Swapping side chains in a nanobody against a Cro/CI family regulator

Our target was a bacterial Cro/CI family transcriptional regulator, with this sequence: MIETSLDKFVADKGQSEAARLLRVTAPAIHKALTAKRDIRVLEMPDGSFRAQEQRPFPSHTSAAHASGVT

The nanobody began as: QVQLQESGGGLVQAGGSLRLSCTTSGFTSDIYLLSWFRQAPGEEREFVGRILWGDDDTRYADSVKGRFTISRDNAKNTFYLQMNSLKTEDTAVYYCAAFSDDYPGPYWGQGTQVTVSS

Predicted structure:
Amino acid sequence: MIETSLDKFVADKGQSEAARLLRVTAPAIHKALTAKRDIRVLEMPDGSFRAQEQRPFPSHTSAAHASGVT
Amino acid sequence: QVQLQESGGGLVQAGGSLRLSCTTSGFTSDIYLLSWFRQAPGEEREFVGRILWGDDDTRYADSVKGRFTISRDNAKNTFYLQMNSLKTEDTAVYYCAAFSDDYPGPYWGQGTQVTVSS
Repeated sequence: MIETSLDKFVADKGQSEAARLLRVTAPAIHKALTAKRDIRVLEMPDGSFRAQEQRPFPSHTSAAHASGVT
Repeated sequence: QVQLQESGGGLVQAGGSLRLSCTTSGFTSDIYLLSWFRQAPGEEREFVGRILWGDDDTRYADSVKGRFTISRDNAKNTFYLQMNSLKTEDTAVYYCAAFSDDYPGPYWGQGTQVTVSS
């Protein structure tokens, strides 16, 4: 499985082709790049592409506490 | 009506060469990606390589890199898999799979048998 940043993928393919390969809209790609989201493009085992966003770990624990509070 | 037809399979000696064809028809949207797969008896389908329609960028599985080449002929709506320096472990049914906006996943061909004898 091969991984590249969304920024590099768009630079290599152009915004329209990147949108087509990722099956998303060009505005969605532009918005993600402008927001500097940490998005990686993975080449899947079948040769298709998928975008995956990385997020901080750990996540909030307060939501689980709230659901259990008496 | 969408069709993918593989052809060019057969029996070949180890070290030999063979060229497979995948002819496409009936897609209403352009194909943006075509992949080749193979399946040996008792095994799962294995990725062989893929070509991107927009720029002809190719990628190959490590097991075939340097020996196999994917190409296309736009005038014939045909993709090719050129297989050189064939080995007995290349024996499999070979499939093409087309990706287009017509479908959420790939459309598969029916396969063509390749048999490599020692």

Everything you will hear about structures and binding outcomes came from computational prediction, and none of it was measured.

The first variant carried two swaps in the nanobody, G54A and F99W, and together they made predicted binding stronger. In CDR2, glycine had only grazed the target's E17, whereas alanine rested against it. In CDR3, tryptophan lay against the target's D46 and S48, as phenylalanine had. Either swap may have helped by burying more surface, even though the nanobody's F47 lost contact with the target's G47. This variant became the parent sequence, the best design so far and the base for further swaps.

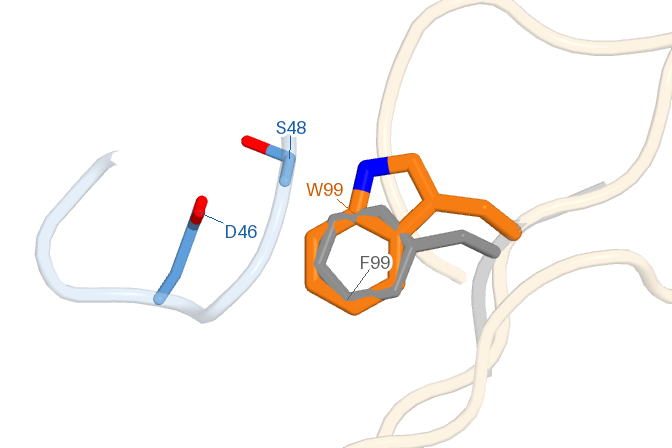
Here is F99W beside the target's D46 and S48, with the old side chain in gray, the new one in orange and target residues in blue. The close-ups each come from a single predicted structure, whose polar contacts are dashed; only those that persist from model to model count as bonds in the text.

Versus the parent sequence, W99S was predicted to bind far worse. The variant could not be placed reliably on the target. Serine is much smaller than tryptophan, so it presumably left the target's D46 and S48 without the cover that the ring had provided.

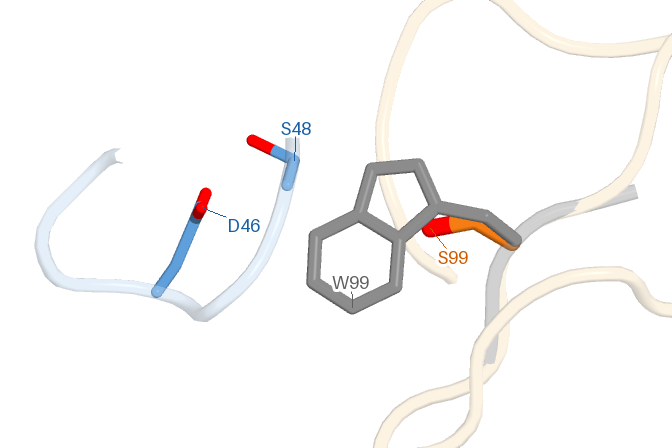
W99S is overlaid on the parent's pose, near the target's D46 and S48.

The short version for R59I with D101E: likely far worse binding. No dependable complex emerged. In the parent, the nanobody's R59 had touched the target's I2 and formed a salt bridge with its E43, while D101 had engaged the target's R20 and R23. Removing the positive charge or lengthening the acid could each have done the damage.

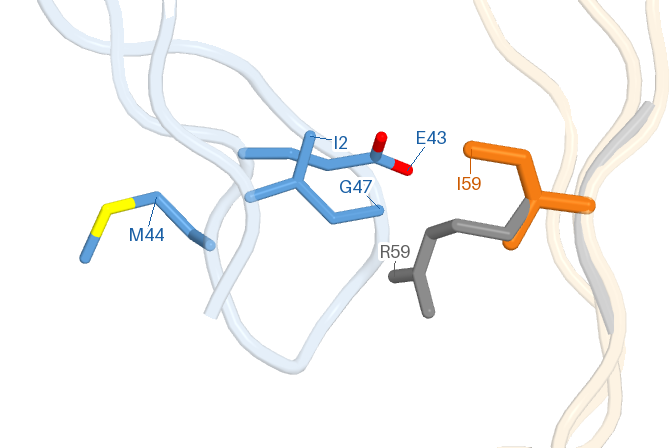
R59I is laid onto the parent's pose, with the target's I2, E43, M44 and G47.

S35R made predicted binding much weaker. This small CDR1 serine had formed a hydrogen bond to the backbone of the target's D46. Arginine might sound attractive near an acid, but it gave no convincing binding arrangement, probably because there was too little room.

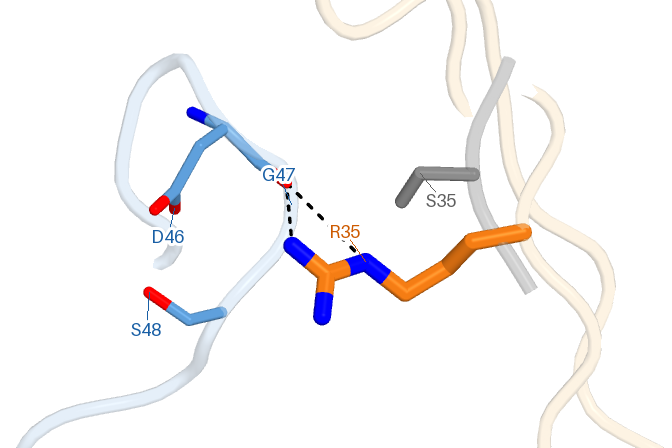
S35R appears with the target's D46, G47 and S48.

Compared with the parent sequence, W53V with W99R bound worse in the prediction. Neither residue at position 53 kept a steady hold on the target. R99 gained a salt bridge to the target's D46 and still touched its S48, while the nanobody's R50 lost contact with the target's G47. Perhaps the new charge pair was a poor trade for a broad ring.

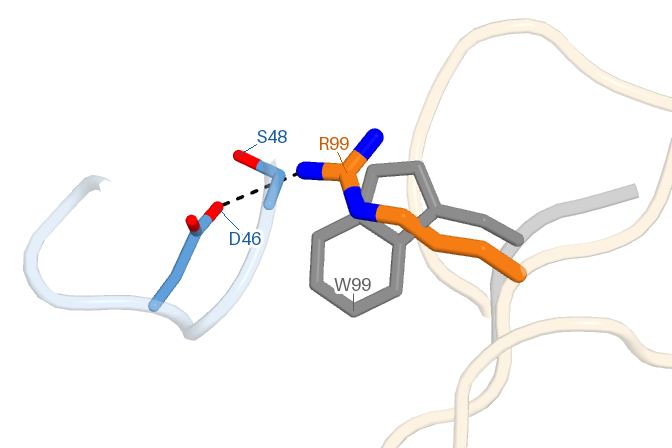
W99R is shown beside the target's D46 and S48.

For W99Y with S100A, the short answer was likely worse binding. Tyrosine made a hydrogen bond to the target's D46 but gave up tryptophan's packing against D46 and S48. At position 100, a backbone hydrogen bond to the target's R23 faded to a glancing touch. The nanobody's F47 recovered its contact with the target's G47, but that apparently did not compensate.

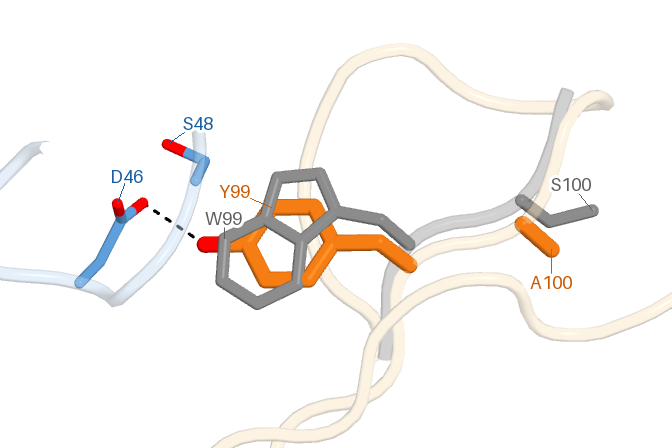
This view shows W99Y and S100A, with the target's D46 and S48.

W53V on its own made predicted binding stronger, and it joined the parent sequence. The contacts did not explain why, since neither side chain consistently touched the target. But recall that this same swap had lost when paired with W99R. That comparison pointed to the arginine as the liability in the earlier pair.

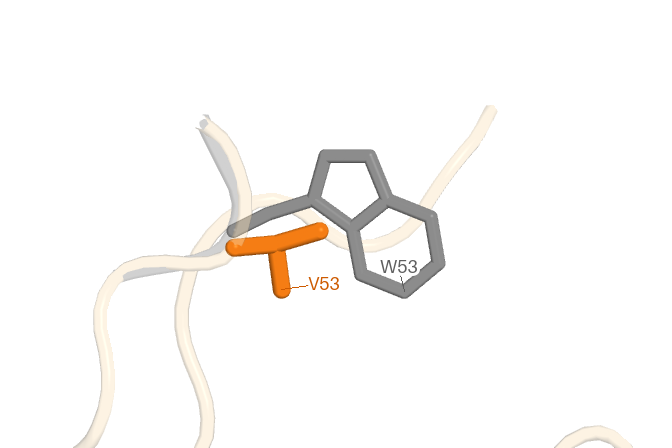
W53V is shown with no target residue close enough to draw.

Against this new parent sequence, R59Y was predicted to bind far worse. Arginine had both leaned on the target's E43 and paired with its charge. Tyrosine offers bulk but is neutral, and the variant found no reliable fit, suggesting that the salt bridge mattered.

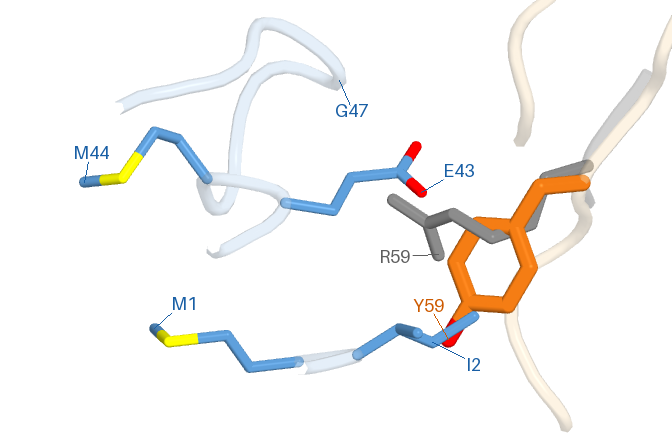
R59Y appears with the target's M1, I2, E43, M44 and G47.

In brief, D30S with W99R meant likely worse binding. The nanobody's D30 had no stable partner in this parent, and serine merely brushed the target's R20. R99 again traded ring packing on the target's D46 for a salt bridge. Given its history, arginine was the likelier culprit, although D30S was not tested separately.

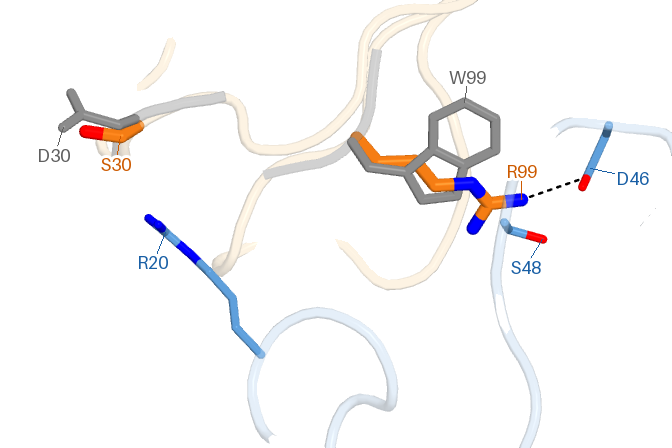
W99R and D30S are drawn with the target's R20, D46 and S48.

A54L with D55N made computed binding much weaker. Leucine sat against the target's E17, just as alanine had. Next door, D55 had formed a salt bridge with the target's K13, and asparagine, similar in shape but uncharged, made no lasting contact. Losing that charge pair was the simplest explanation, though leucine may have contributed.

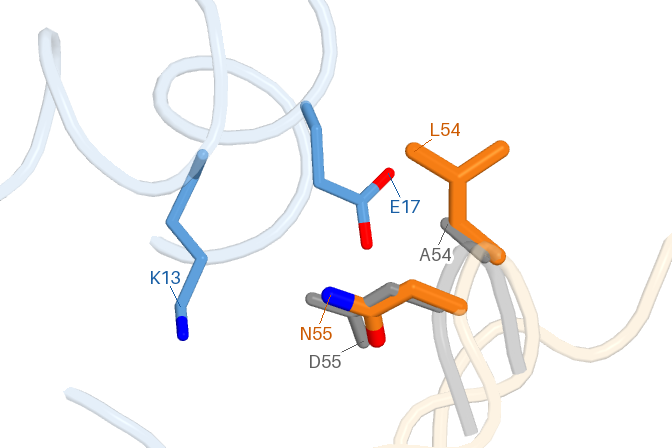
A54L and D55N are shown with the target's K13 and E17.

Relative to the parent sequence, S35Y with D55E was expected to bind far worse. There was no trustworthy complex to inspect. Tyrosine may have crowded the spot where serine met the backbone of the target's D46. Glutamate kept the charge that had paired with the target's K13, but its extra length could also have hurt.

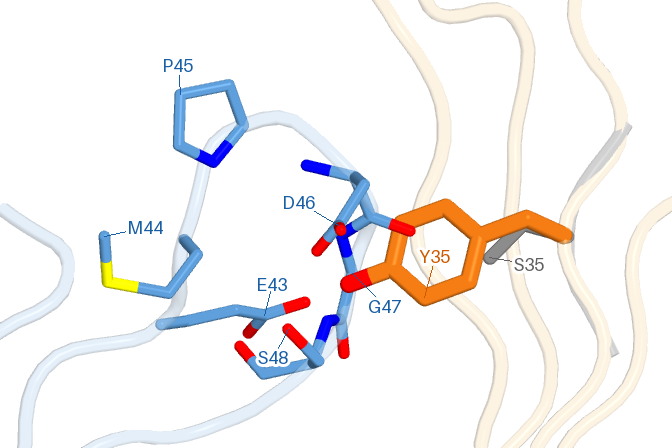
S35Y is superimposed on the parent's pose, along the target's stretch from E43 to S48.

The short version for L33T with S100E: likely much worse binding. The modelling left this variant's placement uncertain. L33 had nestled against the target's G47 and S48, which a shorter, polar threonine might cover poorly. S100 had bonded to the target's R23 through backbone, so an acidic side chain promised no automatic gain from that arginine.

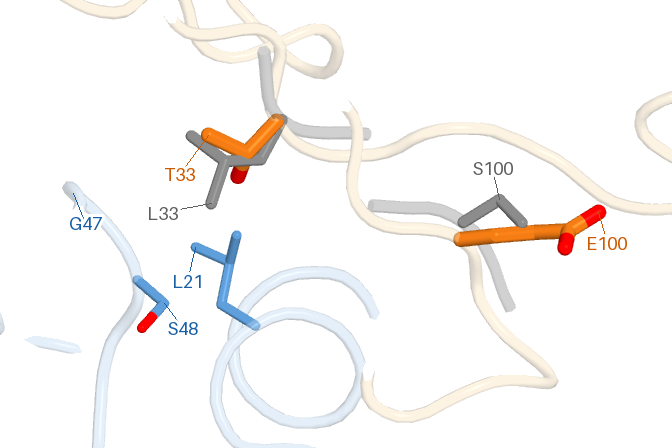
L33T and S100E are laid onto the parent's pose, with the target's L21, G47 and S48.

A54R with W99F weakened predicted binding. Arginine lay against the target's E17, as alanine had, without forming a salt bridge. Phenylalanine kept tryptophan's partners, the target's D46 and S48. With the partners unchanged, the contacts gave no clear reason, although the smaller ring may have buried less surface.

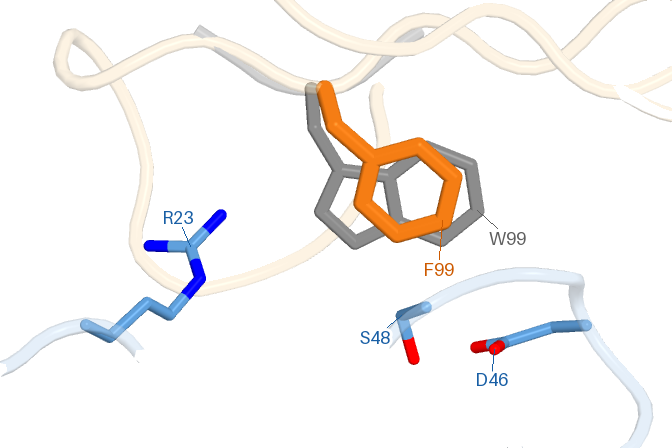
W99F appears beside the target's R23, D46 and S48.

Versus the parent sequence, Y32R bound far worse in the model. This CDR1 tyrosine had rested on the target's R20 and L21 and formed a hydrogen bond to its R23. With arginine, no credible complex formed. The swap plausibly both removed ring packing and pushed a positive charge toward the target's own arginines.

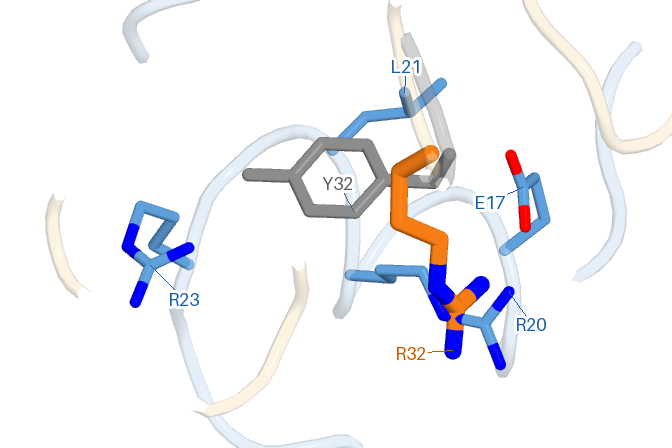
Y32R is overlaid on the parent's pose, near the target's E17, R20, L21 and R23.

For R50E, the verdict was likely far worse binding. R50 had made a salt bridge with the target's E43 and touched its G47. Reversing the charge presumably turned attraction into repulsion, and the variant could not be positioned with any confidence.

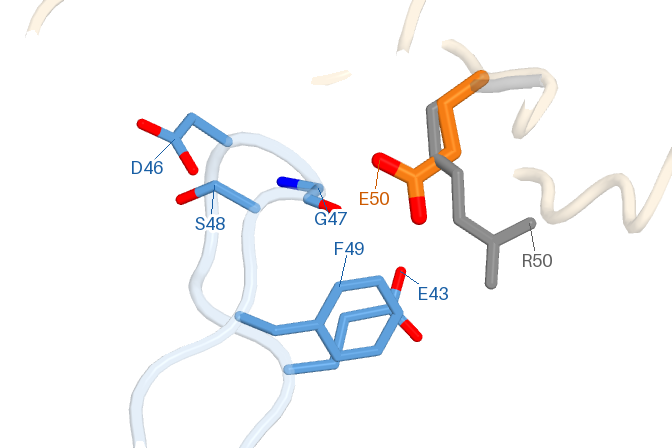
R50E is set onto the parent's pose, with the target's E43, D46, G47, S48 and F49.

A54H with S100A made predicted binding stronger, and both swaps were kept. Histidine took over alanine's contact with the target's E17, and this time A100 preserved the backbone hydrogen bond to the target's R23. The new contacts appeared elsewhere: the nanobody's D30 formed a salt bridge with the target's R20, its D101 gained a backbone hydrogen bond to R23, and its P104 settled against R23. The loops may have shifted into a better fit, but neither swap could take the credit alone.

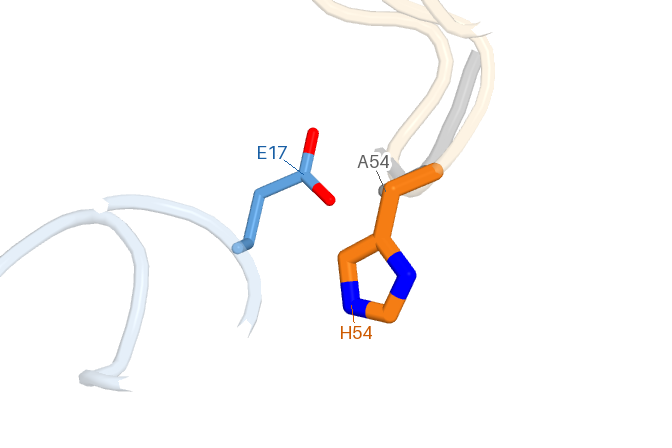
A54H is shown next to the target's E17.

Against that updated parent sequence, D55N with R59Y was predicted to bind far worse. The swaps neutralized residues that had formed salt bridges with the target's K13 and E43, and no reliable arrangement was found. R59Y had already been very costly alone, so it may have been enough here.

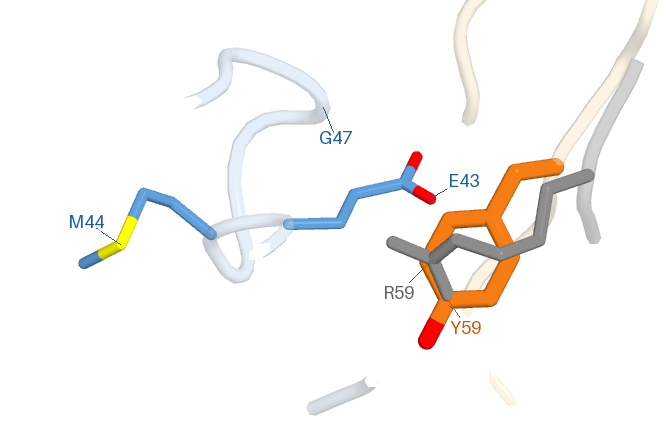
R59Y is drawn with the target's E43, M44 and G47.

The best design overall therefore carried W53V, G54H, F99W and S100A relative to the start. It was predicted to bind far better than the starting nanobody, with moderate confidence in the modelled interface.

Its sequence was: QVQLQESGGGLVQAGGSLRLSCTTSGFTSDIYLLSWFRQAPGEEREFVGRILVHDDDTRYADSVKGRFTISRDNAKNTFYLQMNSLKTEDTAVYYCAAWADDYPGPYWGQGTQVTVSS

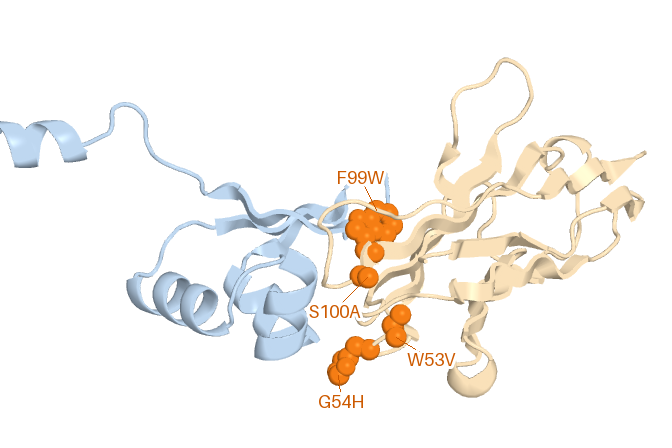
In the whole final complex, the target is pale blue and the nanobody pale orange, with side chains that differ from the start as orange spheres.

So what did this target want from a binder? The predictions favored matched charges: arginines at nanobody positions 50 and 59 facing the target's E43, aspartates at 55 and 57 facing its K13, and aspartates at 30 and 101 facing its R20. Around the target's D46 to S48, they favored a broad tryptophan at 99, leucine at 33 and a small serine at 35, supported by the framework's F37 and F47. The nanobody's Y32 and L52 covered the target's L21, while Y32 and CDR3 backbone hydrogen bonds held the target's R23. Valine was preferred to tryptophan at 53, and histidine at 54 did well together with alanine at 100. Positions 37, 47, 52 and 57 were never varied, so their case rested on modelled contacts alone.

The predictions argued against removing or reversing the charges facing the target's E43 and putting arginine at nanobody position 32. They also disfavored bulk at 35, replacing the tryptophan at 99 and, less certainly, neutralizing 55. At position 99 in particular, they favored broad aromatic packing even over a new salt bridge.